The starting design was a 76-residue minibinder that lay against its target, a DinB-like domain-containing protein from Chloroflexota, mainly through its second helix.

Target sequence: MRLAEKKGRVLMTTDVNIDNLIAEVEEVVAKGIAYVQDNAESEVKIDIWTPREVLCHWIYWHAATAEGMETAASGEGPHRIYADTDEMNARSVGRKSGVSVAWLVEEMEELQERLASAARAMPDINAVVVVRGDGSEATGAQRLETIVQHWNEHLGEMAEAAAQA

Starting binder sequence: MTKEEAKEKLSYLLDEAAKAFKNGDADKYDKTIDDIHKVKYEYLSLSDVREVFEEFARRIAESYNSEALSEPRVEV

In silico complex, binder last:
């Protein structure tokens, strides 16, 4: 209930604690990296992706989010994704075919630092940072919340799939 | 391709991607991203890639500052 009015007319667009949101993202990223490192050679899939491929997918969205935060902060506008989401997800995995988990983990660690820095540098975390191929928009705050939610969902799915293999 | 040639090509491709993004040229942007991935993953170490990306980011930040407000006032 971040938009609830507390003191008359003062618009509380958000009391988003940016540091708390970033810390939540950092925690889920650390968990995701650890899981994928422990399962680097697993061929167990959630739907169509192995743990390595899930990391490839995560890297794409982190990079798109960080770039959008940077360009929104500079006044150049959000990052635009021109293909539909399913196509971009498939491209993000295919572009990293054959790349080692060790390489991808280091890349994700650097991207997490970039993302955290970009989020803190935004003048307004509620500015739009990503526009998807269907035209839907996401603000910086929304992207941070979505990352936490979707990484936890994938982690749960991978753990469940591994238990049944 | 030598490491130095690959680093130069990556830097060039980053400039091309930024131009395509600024122009709204989705097809060129996506194609340039594909080329970036090939150079990055096939010819360079992560530390080499990091150097190129960090230098690119610095150039972009300085360009924005020069256009917006900061460099004419910051004497070095």
């Amino acid at each position: 209930m971040r938009l609830a009015e507390k003191k008359g007319r003062v618009l509380m667009t958000t009391d988003v604690n940016i540091d708390n949101l970033i810390a939540e993202v950092e925690e889920v990223v650390a968990k995701g990296i650890a899981y994928v490192q422990d399962n680097a050679e697993s061929e167990v899939k959630i739907d169509i992706w192995t743990p390595r491929e899930v990391l490839c997918h995560w890297i794409y969205w982190h990079a798109a989010t960080a770039e959008g935060m940077e360009t929104a902060a500079s006044g150049e506008g959000p990052h635009r994704i021109y293909a539909d989401t399913d196509e971009m997800n498939a491209r993000s995995v295919g572009r990293k075919s054959g790349v080692s988990v060790a390489w991808l983990v280091e890349e994700m660690e650097e991207l997490q630092e970039r993302l955290a820095s970009a989020a803190r540098a935004m003048p307004d975390i509620n500015a739009v940072v990503v526009v998807r191929g269907d035209g839907s928009e996401a603000t910086g705050a929304q992207r941070l919340e979505t990352i936490v939610q979707h990484w936890n969902e994938h982690l749960g799915e991978m753990a469940e799939a591994a238990a049944q293999a | 391709m030598t490491k130095e040639e690959a680093k130069e090509k990556l830097s060039y491709l980053l400039d091309e991607a930024a131009k395509a993004f600024k122009n709204g040229d989705a097809d060129k942007y996506d194609k340039t991203i594909d080329d970036i991935h090939k150079v990055k993953y096939e010819y360079l170490s992560l530390s080499d890639v990091r150097e190129v990306f960090e230098e690119f980011a610095r150039r972009i930040a300085e360009s924005y500052n020069s256009e917006a407000l900061s460099e004419p006032r910051v004497e070095v």

Binder residues D30 and D34 formed salt bridges with target R91 and R95, respectively, while I33 and H37 rested against R95 and A26 met target Y82. Farther along the helix, K40 lay against target W103 and paired with E107, and binder Y41 touched target K96, V99 and W103 while hydrogen-bonding to E107. From the binder's third helix, L46 reached target W103 and E106. All structures and outcomes described here come from computation, with nothing measured. Each mutant was compared with the baseline, the best design up to that point.

The first mutant changed F to N at position 21, in the binder's first helix, and was predicted to bind about as well as the start. The phenylalanine had only grazed target R80, and the asparagine grazed R80 and Y82. Neither side chain made a substantial contact, and the baseline kept F21.

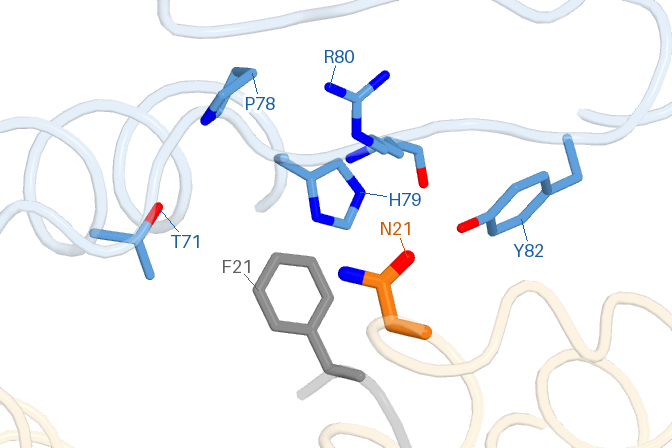
F to N at binder position 21, with the old side chain in gray, the new one in orange and target residues, including R80 and Y82, in blue. Throughout, dashed lines are the polar contacts of just the one model drawn; the description keeps to bonds found in a majority of the models.

Changing S to L at position 45, in a binder loop, was predicted to diminish binding sharply. The serine had made only light contact with target W103, and the mutant could not be placed reliably on the target. So faint a contact did not explain so large a loss.

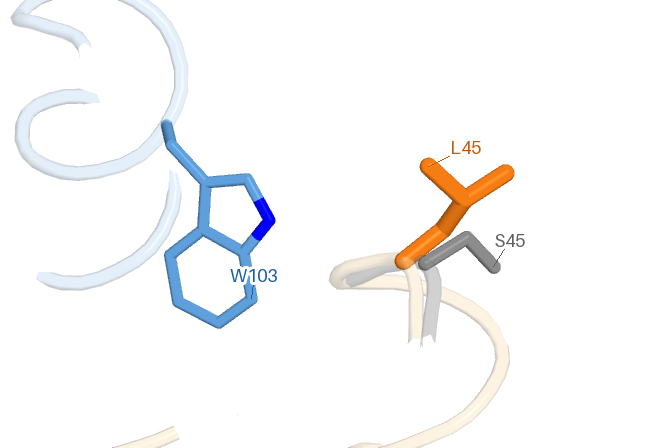
S to L at binder position 45, overlaid on the earlier pose beside target W103.

A double mutant, K to R at position 22 in the first helix and D to V at position 30 in the second, was predicted to bind worse. Binder K22 had no consistent partner, whereas D30 had both its salt bridge to target R91 and a backbone hydrogen bond with R95. No dependable binding arrangement emerged for the mutant. Losing the acid was a plausible cause, although the two changes were not separated.

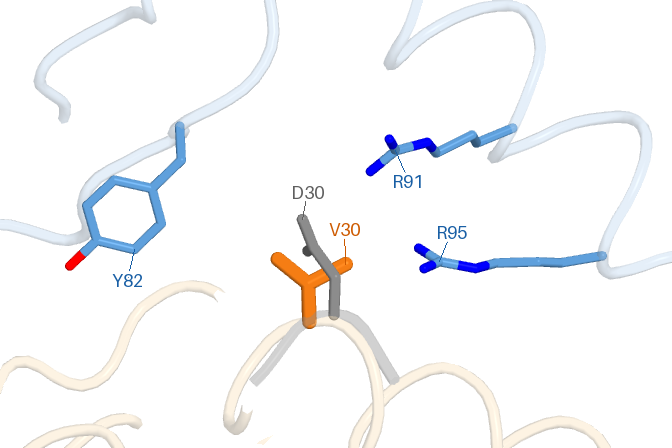
D to V at binder position 30, overlaid on the earlier pose near target Y82, R91 and R95.

The single change of D to W at position 30 was also predicted to diminish binding, and it again left the binder's placement uncertain. Tryptophan, like valine, cannot form a salt bridge. Together the two mutants suggested that target R91 and R95 favored a negative charge here over hydrophobic bulk. The starting design remained the baseline.

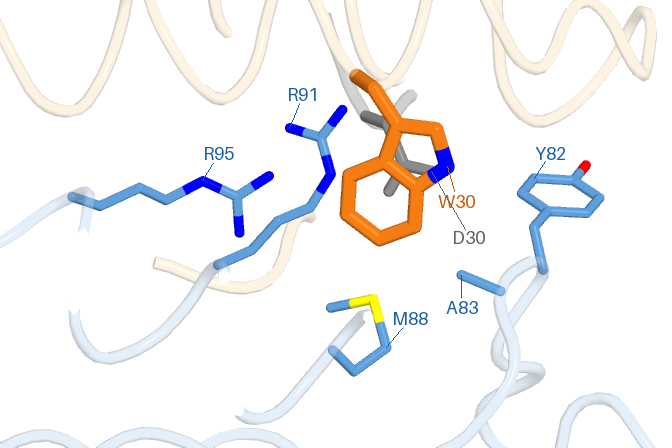
D to W at binder position 30, with target Y82, M88, R91 and R95.

In the third helix, A to K at position 57 was predicted to boost binding. The alanine had made no lasting contact, and the lysine came close to target R114, a like charge that could hardly account for the gain. The binder also shifted: its Y29 replaced A26 against target Y82, its R73 met target E67, and its E75 met target Y60. The benefit may have come from this repositioning, or from adding positive charge near target E70. K57 was carried forward.

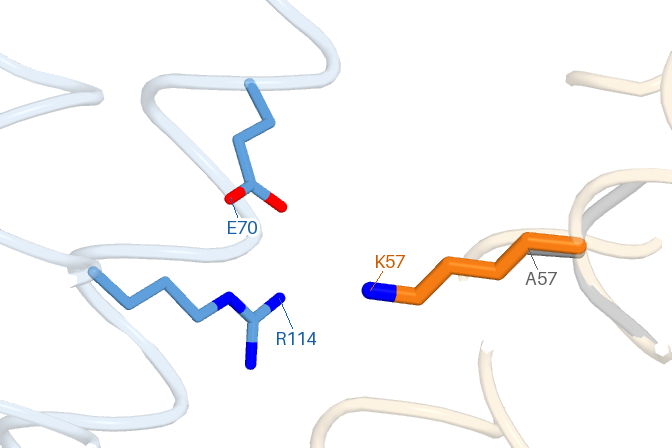
A to K at binder position 57, with the earlier binder overlaid on the new pose near target E70 and R114.

On that baseline, F to Y at position 21 was predicted to boost binding greatly. Where the phenylalanine had lacked a stable contact, the tyrosine lay against target R80 and Y82, hydrogen-bonded to the backbone of R80 and made a backbone hydrogen bond with Y82. Tyrosine differs from phenylalanine only by a hydroxyl, which probably gave the ring a polar anchor and held it where it could pack. Elsewhere, binder A26, R50 and F53 settled against target Y82, E110 and R114, respectively, while the recent contacts of binder Y29 and R73 lapsed. This mutant became the baseline.

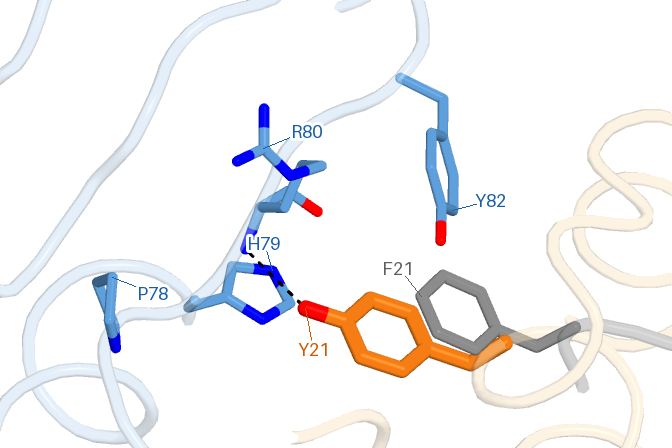
F to Y at binder position 21, with target P78, H79, R80 and Y82.

The mutant with I to Y at position 33, in the second helix, was predicted to bind worse. Isoleucine had fitted against target R95, but tyrosine only brushed it. Arginine offers a hydrocarbon stalk as well as a charged tip, and a compact aliphatic side chain may have matched that surface better than a long aromatic one.

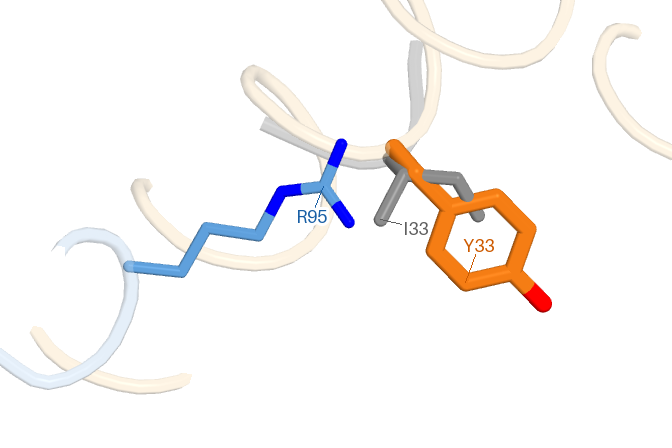
I to Y at binder position 33, beside target R95.

Changing Y to K at position 64, in the third helix, left predicted binding about the same. The lysine preserved the tyrosine's contact with target E76 and added a salt bridge to it. An exposed ion pair often gains little more than it costs in lost hydration and flexibility, which may have been the case here. The change was not retained.

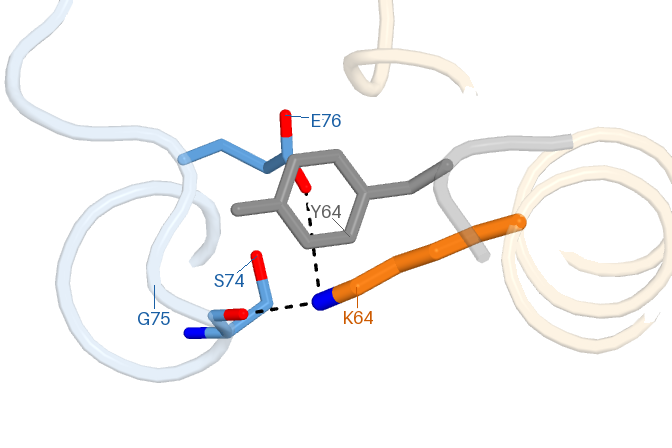
Y to K at binder position 64, with target S74, G75 and E76.

One helical turn away, I to V at position 60 was likewise predicted to make little difference. Both side chains merely skimmed target E76, so there was apparently little to lose by removing one carbon. Binder Y29 regained contact with target Y82, but the baseline stood.

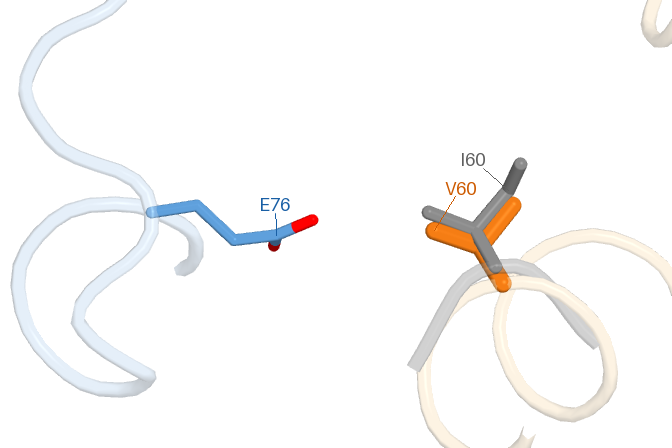
I to V at binder position 60, near target E76.

Back in the second helix, K to R at position 40 was predicted to diminish binding severely. Arginine kept the salt bridge with target E107 but gave up the lysine's packing against W103, and binder Y21 no longer rested on target R80. Positive charge alone thus seemed insufficient. The broad, flat tip of arginine may have suited the site less well than the slender lysine.

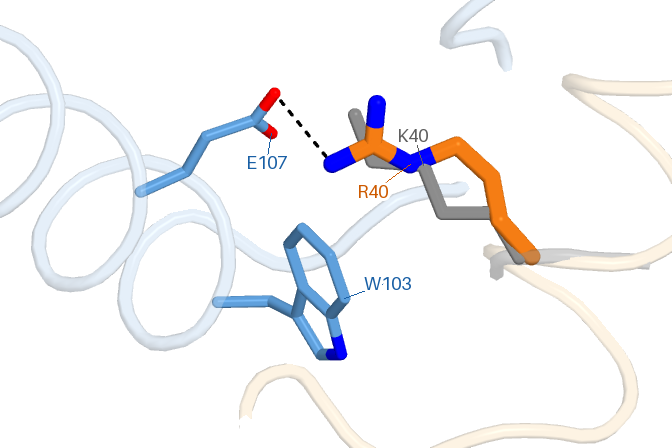
K to R at binder position 40, with target W103 and E107.

A mutant carrying F to E at position 53, in the third helix, was predicted to bind far worse. The phenylalanine had lain against target R114, whereas the glutamate found no steady partner despite its complementary charge. Aromatic faces pack well against arginine, and that contact was probably worth keeping. Repulsion from nearby target E67 may have added to the cost.

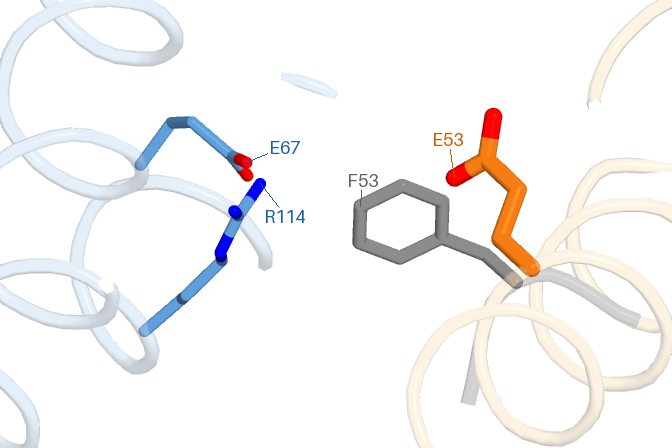
F to E at binder position 53, with target E67 and R114.

Changing H to R at position 37, in the second helix, was predicted to diminish binding greatly. The histidine had rested on target R95, and the mutant had no trustworthy placement. Histidine is mostly neutral at physiological pH, so a longer, positive side chain was plausibly repelled by target R95 and K96. The baseline kept H37.

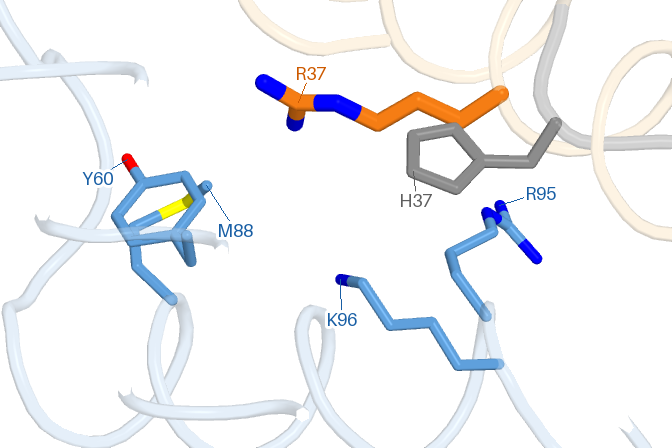
H to R at binder position 37, with target Y60, M88, R95 and K96.

The next mutant combined Y to F at position 21 with R to E at position 73, in the binder's C-terminal loop, and was predicted to bind much worse. Phenylalanine lost the tyrosine's hydrogen bonds and packing, while the glutamate, replacing an unengaged arginine, only grazed target H79 and R80. The binder moved, and its A26, D30 and R50 ceased to pack against target Y82, R91 and E110. The result agreed with the earlier value of the hydroxyl, but the glutamate's share was unknown. Neither change was kept.

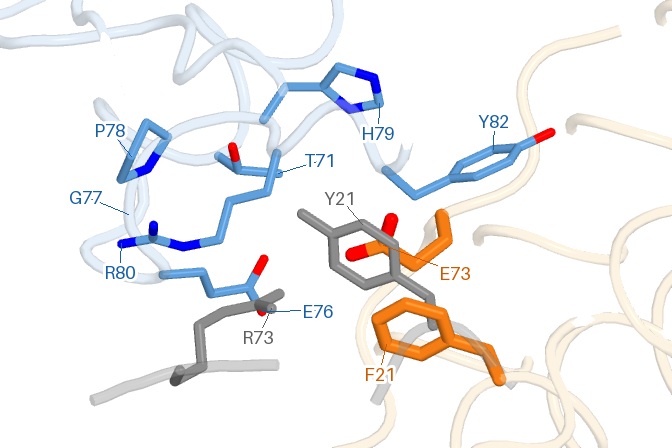
Y to F at binder position 21 and R to E at position 73, with target residues including H79, R80 and Y82.

Another pair, Y to R at position 64 and R to H at position 73, was predicted to boost binding. At position 64, packing against target E76 gave way to glancing contacts with S74 and E76. The histidine, unlike the arginine before it, nestled against target T71 and H79 and hydrogen-bonded to the backbone of P78. Binder E71 also gained contact with target T71 and E76, including a backbone hydrogen bond to the latter. A better-seated loop was a reasonable explanation, though neither change was tested alone. Both entered the baseline.

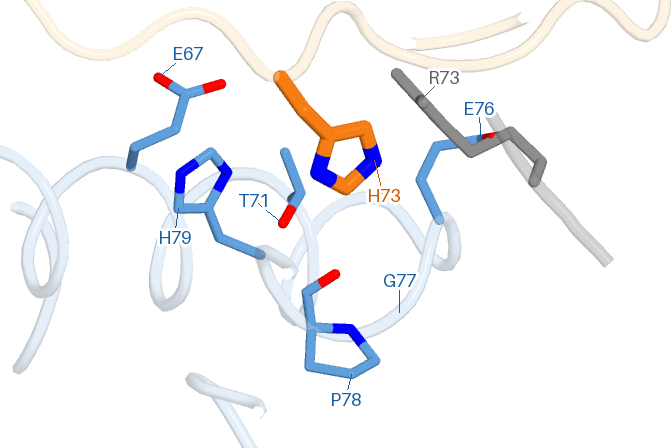
R to H at binder position 73, with the earlier binder overlaid on the new pose near target T71, E76, P78 and H79.

At the binder's C terminus, V to I at position 76 was predicted to leave binding essentially unchanged. Valine had lightly touched target A63 and E107, and isoleucine brushed only E107, consistent with a peripheral role. Binder Y21 gained contact with target H79, while binder E71 lost its hold on target E76. The baseline retained valine.

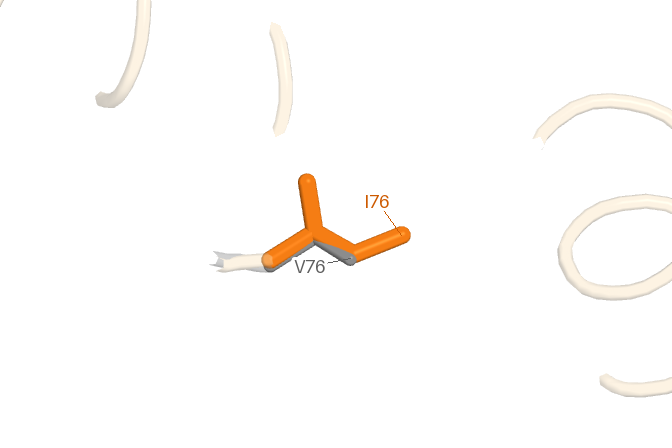
V to I at binder position 76, with no target residue near enough to be drawn.

With K to Y at position 40, the binder was predicted to bind worse. The lysine's salt bridge with target E107 was replaced by faint contacts with W103 and E107. Binder Y21 gained contact with target H79 and binder Y41 a hydrogen bond to target K96, but in the loop E71 let go of target E76, and H73 of target T71. Taken with the arginine mutant, this suggested that the site favored both the charge and the shape of lysine, which was retained.

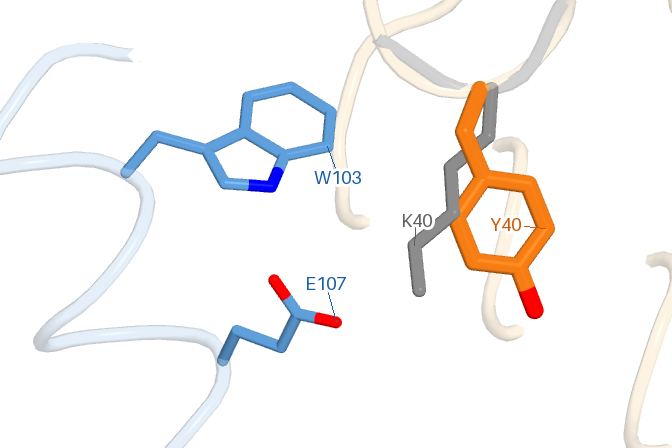
K to Y at binder position 40, with target W103 and E107.

The best design overall carried F to Y at position 21, A to K at position 57, Y to R at position 64 and R to H at position 73. It was predicted to bind far better than the start, with a confidently modelled interface.

Final binder sequence: MTKEEAKEKLSYLLDEAAKAYKNGDADKYDKTIDDIHKVKYEYLSLSDVREVFEEFKRRIAESRNSEALSEPHVEV

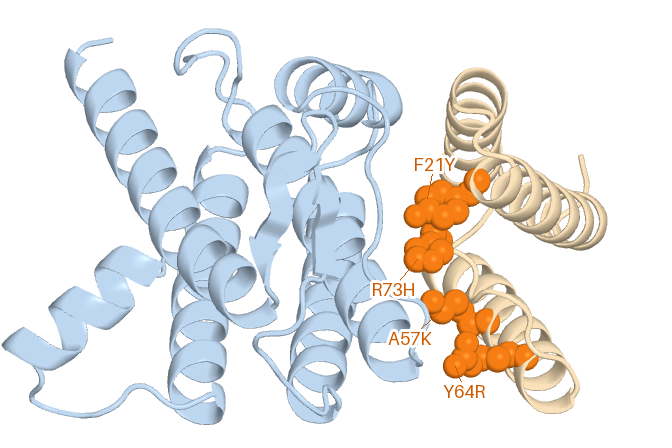
The whole final complex, with the target in pale blue, the binder in pale orange and side chains that differ from the start as orange spheres.

The predictions favored a binder that matched each patch of this target in both charge and shape. Target R91 and R95 were best met by acids at binder positions 30 and 34, with isoleucine at 33 and histidine at 37 alongside R95. The surface around target W103 and E107 took lysine at 40, tyrosine at 41 and leucine at 46. Along the binder's third helix, R50 paired with target E110, an aromatic ring at 53 covered target R114, and K57, though still near R114, formed salt bridges with target E67 and E70 in the final model.

The target loop from E76 to Y82 favored rings that could both pack and hydrogen-bond to its backbone. Tyrosine at binder position 21 was the clearest case, and histidine at 73, introduced together with arginine at 64, followed the same pattern. The predictions argued against removing the hydroxyl at 21, and against hydrophobic residues at 30, tyrosine at 33, arginine at 37, arginine or tyrosine at 40, leucine at 45 and glutamate at 53.